Client: A tyrosine sits on a strand at the heart of this site on dUTP diphosphatase from Megasphaera. How does my 89-residue minibinder meet it?

The target is: MIYKIGFHKLREDVELPQIQTEGSAGADLVVPDDTYIPPFHSVGHGTLVPLGFSLDIPKGMQVHIMLRSSVGLNTPLRLSNGVGLIDSDYKGEICLLLDNLSKNTVFIKSGTRMAQMVPFCSAKWEFSSIVPHSREKRDKIPIQKRTGGFGSTNRKRSDNE

The starting binder is: MEKVDLSKYEKQPHGELGSSKDPNFDLYAEQDDEAGVVRVALVDKETGEAVVLEAPLNQPFKTKTDPKTFTLTLILQDGSKKVKSKDDE

This is the structural model for those sequences.
Amino acid sequence: MIYKIGFHKLREDVELPQIQTEGSAGADLVVPDDTYIPPFHSVGHGTLVPLGFSLDIPKGMQVHIMLRSSVGLNTPLRLSNGVGLIDSDYKGEICLLLDNLSKNTVFIKSGTRMAQMVPFCSAKWEFSSIVPHSREKRDKIPIQKRTGGFGSTNRKRSDNE
Amino acid sequence: MEKVDLSKYEKQPHGELGSSKDPNFDLYAEQDDEAGVVRVALVDKETGEAVVLEAPLNQPFKTKTDPKTFTLTLILQDGSKKVKSKDDE
Repeated sequence: MIYKIGFHKLREDVELPQIQTEGSAGADLVVPDDTYIPPFHSVGHGTLVPLGFSLDIPKGMQVHIMLRSSVGLNTPLRLSNGVGLIDSDYKGEICLLLDNLSKNTVFIKSGTRMAQMVPFCSAKWEFSSIVPHSREKRDKIPIQKRTGGFGSTNRKRSDNE
Repeated sequence: MEKVDLSKYEKQPHGELGSSKDPNFDLYAEQDDEAGVVRVALVDKETGEAVVLEAPLNQPFKTKTDPKTFTLTLILQDGSKKVKSKDDE
């Protein structure tokens, strides 16, 4: 059973990610440009590194982006988000979000295999029941609008009902 | 081009894709924390002469090189470019 992921290059010099061996679970992702990553302490946040392509992920699937083990072993670079989760409705450019834990800018030569993408089947799921929060405890929670907390994907996300 | 004291610079590695042949040039970089910059040098292996550009330390940036024209380009976070070639000296 072979699942298919659409690949859309956003640049002419970006090629299809390669699966290195028959036993590999994922495909290697390369950084397409000679890129300098500043120290985290200089910027205060991770650095976004675009990979020059987007994916057409079928409904019922998701893609995880993970740093290659050799990068974690041999460099001070880490994925800021640990594992990038790419939902089937995300159509934007695939990027790495990198923390440079050293005091020095790190150079990434174009074509370096930095990460891997691994596709997964997504379960279709829902909660089977909701245990109501106690009304007494709920009445003590401050009334204020939630700010979203974790980025641009705030409340009112269109959930499939 | 100019002669550059590379003692404070680090040679930058080739990527896994490499070139089809050994280039006559090397890429070096120096981080200067006091000045808040990274200096990037495209160095002629035979003469030791280089073109040098700086980028702010507080942002990512990209580089492009053209060994045939001995041109170094820095592409800053906002998309702006700094370009220097041997004929700009």

Consultant: All structures and outcomes here are computed, with nothing measured in a lab. That tyrosine is the target's Tyr36. The binder's fourth strand pairs backbone to backbone with it and with target Asp34, while binder Ala29, Val40, Phe61 and Thr63 gather around its side chain. Each candidate is compared with the template, meaning the best binder so far.

Client: What comes of changing the binder's glutamine 31 to valine and proline 60 to glycine?

Consultant: Predicted affinity falls sharply. Gln31, on the first strand, hydrogen-bonds to the target's Lys103 backbone and Thr105, and loop residue Pro60 rests against target Pro38 and Thr47. Valine's side chain cannot make those bonds and glycine loosens a loop, so either could contribute. The candidate has no reliable modelled placement.

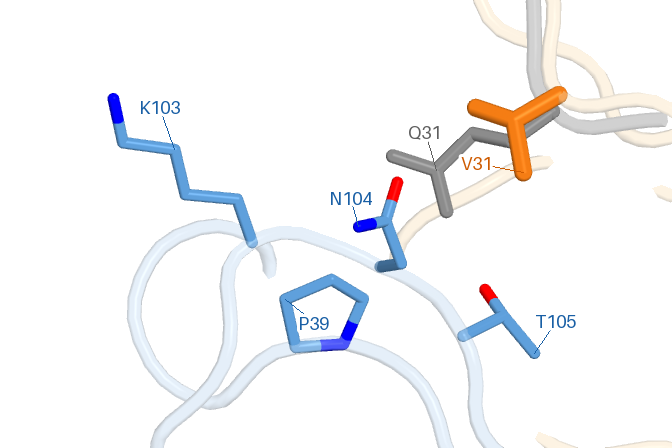
Glutamine 31 (gray) to valine (orange), overlaid on the template's pose, with target Pro39, Lys103, Asn104 and Thr105 in blue. Dashes in these pictures mark polar contacts in a single prediction; only those that persist from model to model count as bonds in the text.

Client: And glutamine 59 to alanine with phenylalanine 61 to tyrosine?

Consultant: That ranks far worse. In the template, loop residue Gln59 only grazes target Pro38 and Val43, whereas Phe61 both pairs with and leans on target Tyr36. An added hydroxyl may fit poorly there, but the binding arrangement is uncertain and the replacements cannot be separated.

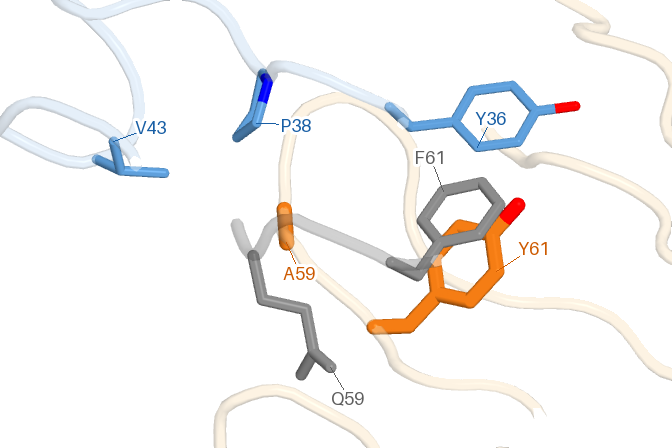
Phenylalanine 61 to tyrosine and glutamine 59 to alanine, near target Tyr36, Pro38 and Val43.

Client: How about glutamate 16 to tyrosine with glutamine 31 to valine?

Consultant: It comes out far behind in the prediction, with no dependable pose. Tyrosine lacks the charge that loop residue Glu16 uses in a salt bridge to target Arg68, and valine again removes Gln31's hydrogen-bonding amide. Either loss might matter.

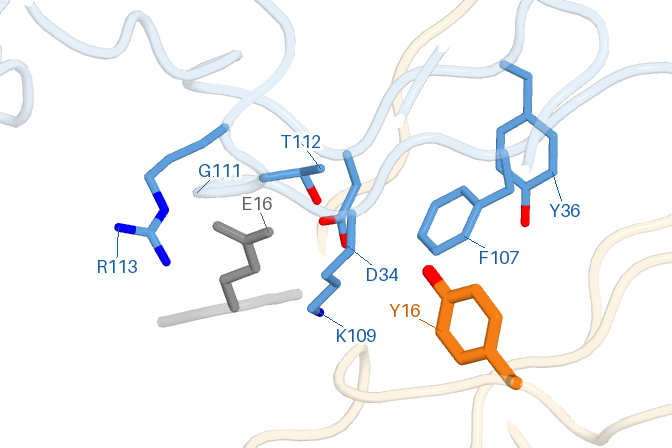
Glutamate 16 to tyrosine, overlaid on the template's pose near target Phe107, Lys109 and Arg113.

Client: Suppose I change glutamate 16 to alanine and glutamine 31 to phenylalanine.

Consultant: This is expected to reduce affinity greatly. The same polar groups disappear, and no clear complex emerges. An aromatic ring offers bulk, which probably cannot substitute for an amide facing the target's backbone.

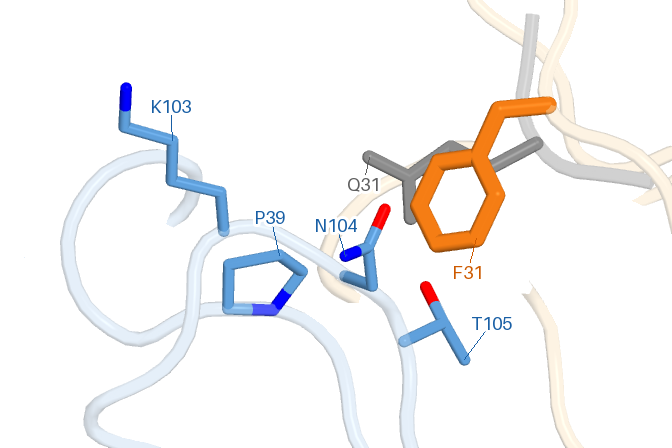
Glutamine 31 to phenylalanine, overlaid on the template's pose beside target Lys103, Asn104 and Thr105.

Client: What about glutamate 16 to arginine and lysine 62 to serine?

Consultant: The pair underperforms badly in silico, and its position on the target is unresolved. Arginine could repel target Arg68. Serine gives up the fourth strand's salt bridge from Lys62 to target Asp33, although it also removes a like charge near target Arg11.

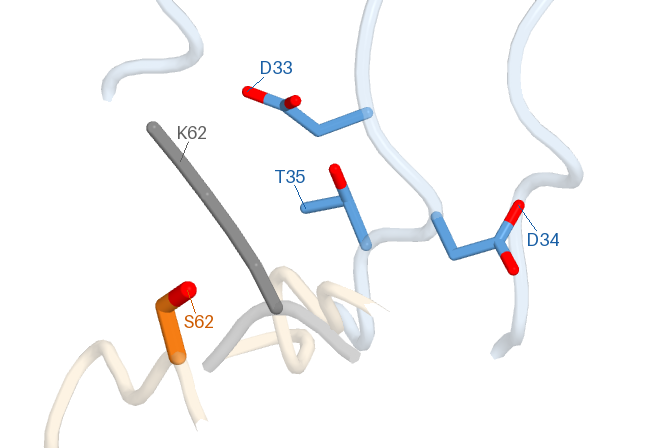
Lysine 62 to serine, overlaid on the template's pose by target Asp33, Asp34 and Thr35.

Client: And alanine 29 to serine with asparagine 58 to aspartate?

Consultant: That ranks better and becomes the template. Ser29, on the first strand, lies against target Tyr36 as alanine does, and binder Val38 now joins it. Loop residue Asp58, like asparagine, only skims target Ser42 and Val43. Closer packing around the tyrosine may explain the gain, though neither replacement can take sole credit.

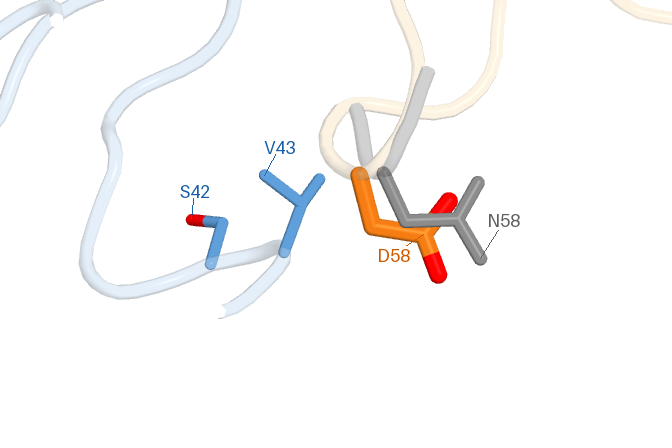
Asparagine 58 to aspartate, beside target Ser42 and Val43.

Client: How do glutamine 12 to valine, valine 40 to isoleucine and aspartate 58 to serine fare?

Consultant: Predicted affinity falls. Loop position 12 still meets target Phe107, second-strand position 40 still meets target Tyr36, and position 58 stays peripheral. However, binder Leu27 loses its contact with that phenylalanine, and Ser29 and Val38 lose theirs with the tyrosine. The larger isoleucine may be nudging its neighbours away.

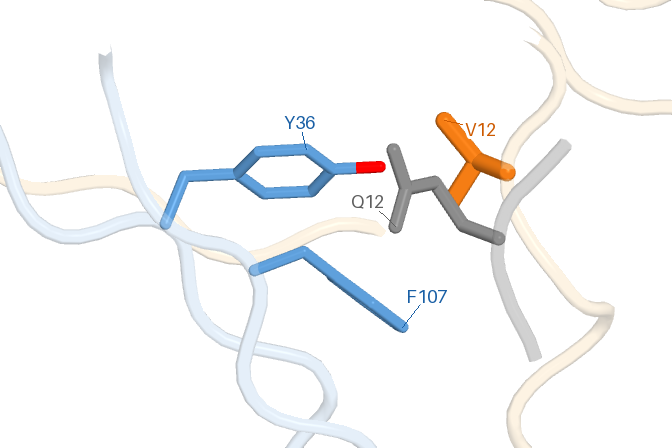
Glutamine 12 to valine, with target Tyr36 and Phe107.

Client: What of histidine 14 to tryptophan and valine 38 to threonine?

Consultant: The candidate ranks far worse and has no trustworthy pose. Loop residue His14 only brushes target Lys109, while second-strand Val38 nestles against target Tyr36 and Thr105. Threonine would put a hydroxyl into that packing, and tryptophan might crowd the loop.

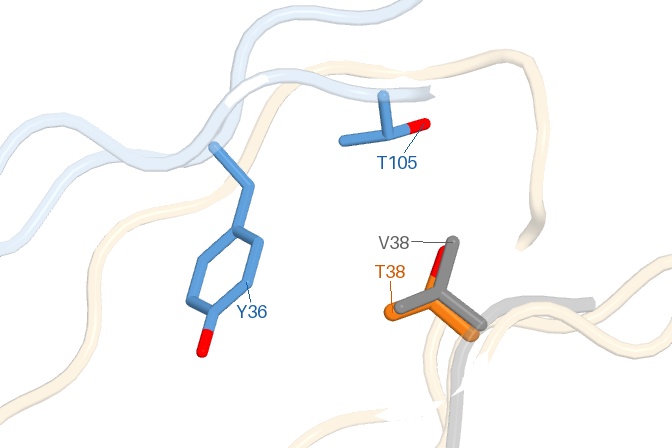
Valine 38 to threonine, beside target Tyr36 and Thr105.

Client: Consider leucine 17 to histidine, proline 60 to alanine and threonine 63 to valine.

Consultant: Together they are expected to enhance affinity, and all are carried forward. Loop position 17 trades contact with target Gly111 for packing and a backbone hydrogen bond at target Ser110. Ala60 touches the target more lightly than proline, and Val63 keeps the strand pairing and contact with target Tyr36. Binder Glu16 and Ser29 gain hydrogen bonds to target Ser110 and Tyr36 respectively, and binder Asp58 settles against target Ser42. The benefit may be spread across these adjustments.

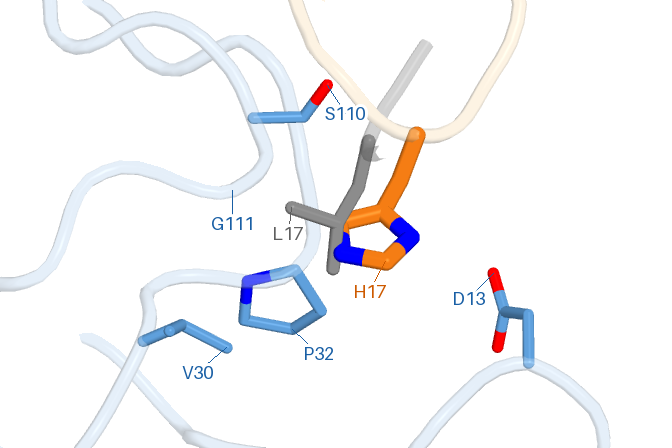
Leucine 17 to histidine, near target Pro32, Ser110 and Gly111.

Client: What happens with glutamine 31 to alanine and glutamine 77 to leucine?

Consultant: Predicted affinity falls steeply. Leu77 gains packing against target Val49, where glutamine only grazes the neighbouring residues, but Ala31 makes no lasting contact. The new hydrophobic contact apparently cannot repay the lost hydrogen bonds to target Lys103 and Thr105.

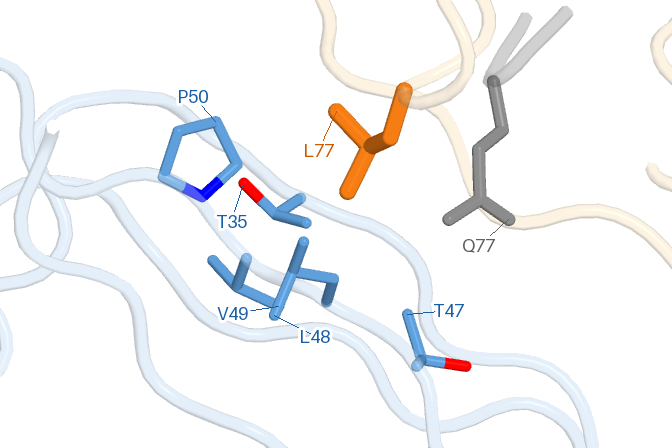
Glutamine 77 to leucine, near target Thr47, Leu48 and Val49.

Client: And proline 13 to lysine, glycine 15 to leucine and alanine 60 to proline?

Consultant: These loop replacements come out behind in the prediction. Pro60 recovers its packing and Leu15 reaches target Val71, Thr75 and Thr112, but Lys13 largely gives up proline's contact with target Phe107 and Lys109. Hydrogen bonds from binder Glu16 and His17 to target Ser110, and from Gln31 to target Thr105, also go. The larger side chains may displace the loop.

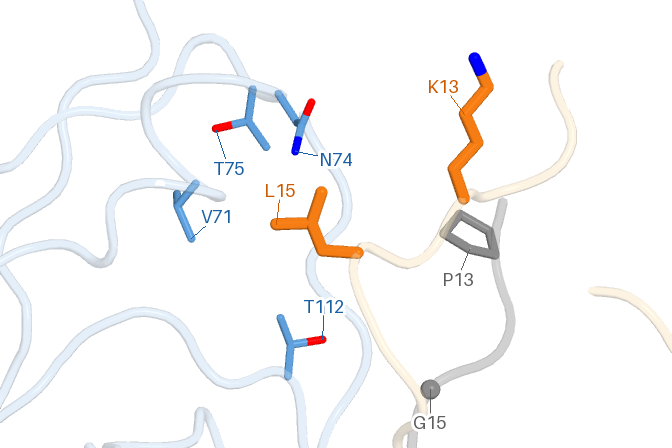
Glycine 15 to leucine and proline 13 to lysine, with the template overlaid on the new pose near target Val71, Thr75 and Thr112.

Client: How about glutamate 16 to aspartate, valine 40 to phenylalanine and aspartate 58 to serine?

Consultant: That underperforms by a wide margin in silico. Asp16 loses the backbone bonding to target Ser110, as does binder His17, and Ser58 loses the packing against target Ser42. Phe40 still meets target Tyr36, while binder Gln12 leaves target Phe107 to hydrogen-bond with that tyrosine. Extra bulk at 40 or a shifted loop could be responsible.

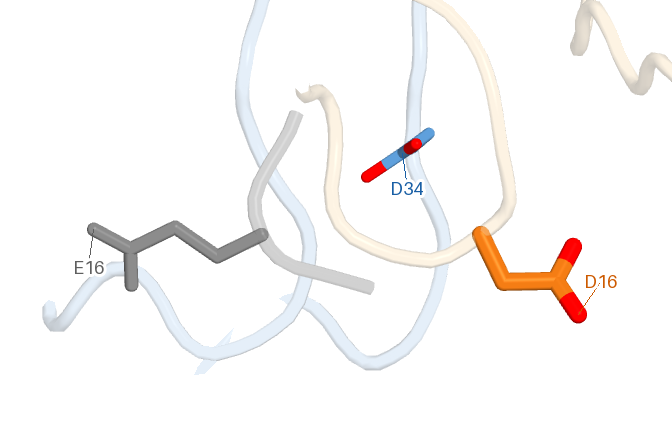
Glutamate 16 to aspartate, with the template overlaid on the new pose beside target Asp34.

Client: What about aspartate 58 to asparagine, alanine 60 to isoleucine and valine 63 to threonine?

Consultant: It ranks far worse, with no convincing placement. In the template, Asp58 meets target Ser42, Ala60 skims target Pro38 and Thr47, and Val63 lies against target Tyr36. Asparagine and threonine both occur in the starting binder, so suspicion falls on the bulky, branched Ile60, though nothing isolates it.

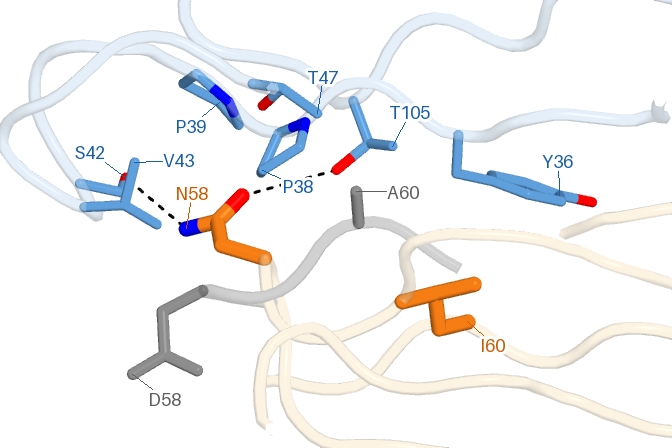
Aspartate 58 to asparagine and alanine 60 to isoleucine, near target Tyr36, Pro38, Ser42 and Thr47.

Client: And glutamine 12 to valine with glutamate 16 to tyrosine?

Consultant: This comes out far behind in the prediction. Val12 keeps contact with target Phe107, but binder Leu27 loses it, as in the other Val12 candidate. Tyr16 retains a hydrogen bond to target Ser110 without the backbone-to-backbone pairing, and binder His17 loses its bond there. The loop seems less well seated.

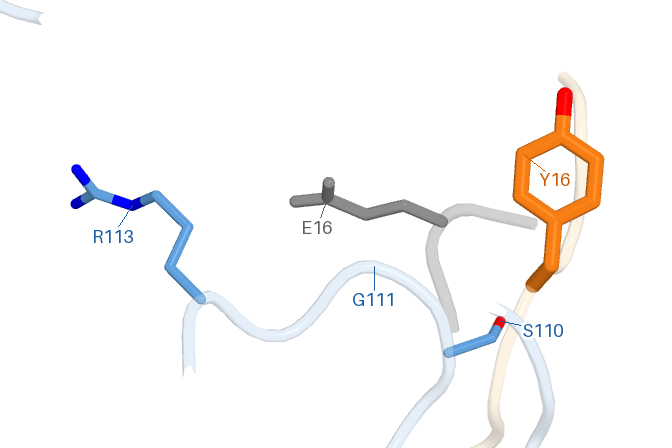
Glutamate 16 to tyrosine, beside target Ser110, Gly111 and Arg113.

Client: What comes of glutamine 12 to arginine, histidine 14 to isoleucine and threonine 65 to isoleucine?

Consultant: Predicted affinity rises, making this the template. Arg12 keeps the contact with target Phe107, plausibly through its long stem. Ile14 lies against target Asp34, whereas histidine only brushes target Lys109, and binder His17 now hydrogen-bonds to that aspartate. These gains seem to outweigh Pro13's lost packing and Glu16's lost bond to target Ser110. Fourth-strand position 65 has no persistent contact either way, so contacts cannot explain any part it plays.

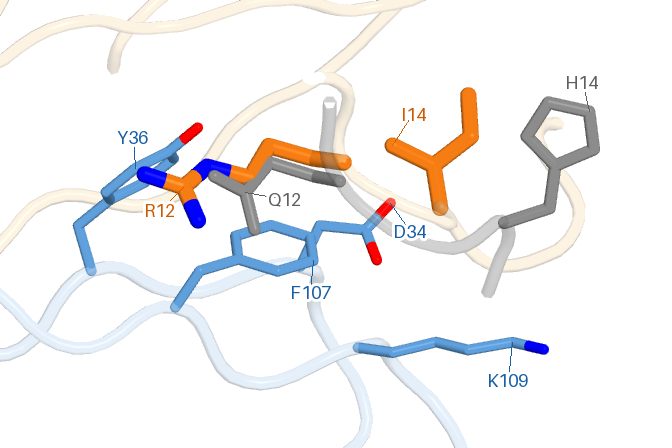
Glutamine 12 to arginine and histidine 14 to isoleucine, with target Asp34, Tyr36, Phe107 and Lys109.

Client: Which design is best overall?

Consultant: That candidate, which ranks far better than the start in the prediction. It carries Arg12, Ile14, His17, Ser29, Asp58, Ala60, Val63 and Ile65.

Its sequence is: MEKVDLSKYEKRPIGEHGSSKDPNFDLYSEQDDEAGVVRVALVDKETGEAVVLEAPLDQAFKVKIDPKTFTLTLILQDGSKKVKSKDDE

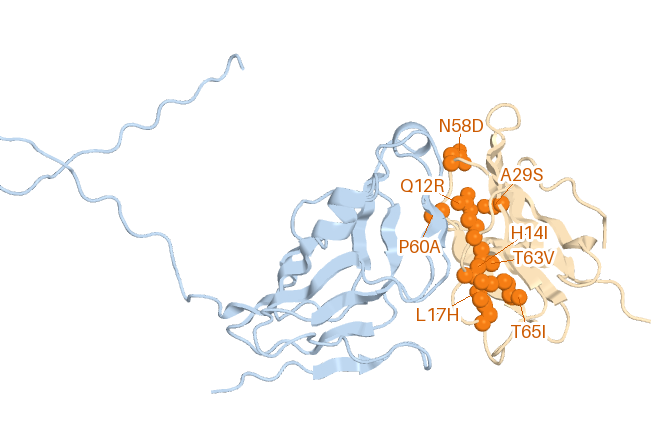
The whole final complex, with the target pale blue, the binder pale orange and side chains that differ from the start as orange spheres.

Client: So what does this target want from a binder?

Consultant: The predictions favor a strand that pairs with target Asp34 and Tyr36 through binder Val63 and Phe61, with Lys62 and Lys64 offering positive charge to target Asp33. Compact side chains suit the tyrosine's other flank: serine at 29 for a hydrogen bond and valine at 38 for packing. They also favor glutamine at 31, whose amide reaches target Lys103 and Thr105, since every candidate replacing it ranks far worse. In the binder's loops, the preferred combination is a long side chain at 12 against target Phe107, Ile14, Gly15 and His17 around target Asp34, and Asp58 by target Ser42.

The replacements all come in groups, so individual warnings remain inferences. Still, the predictions argue against hydrophobic residues at 31, added hydroxyls at 38 or 61, valine at 12, extra bulk at 15 or 40, glycine or isoleucine at 60, and giving up Glu16 or Lys62.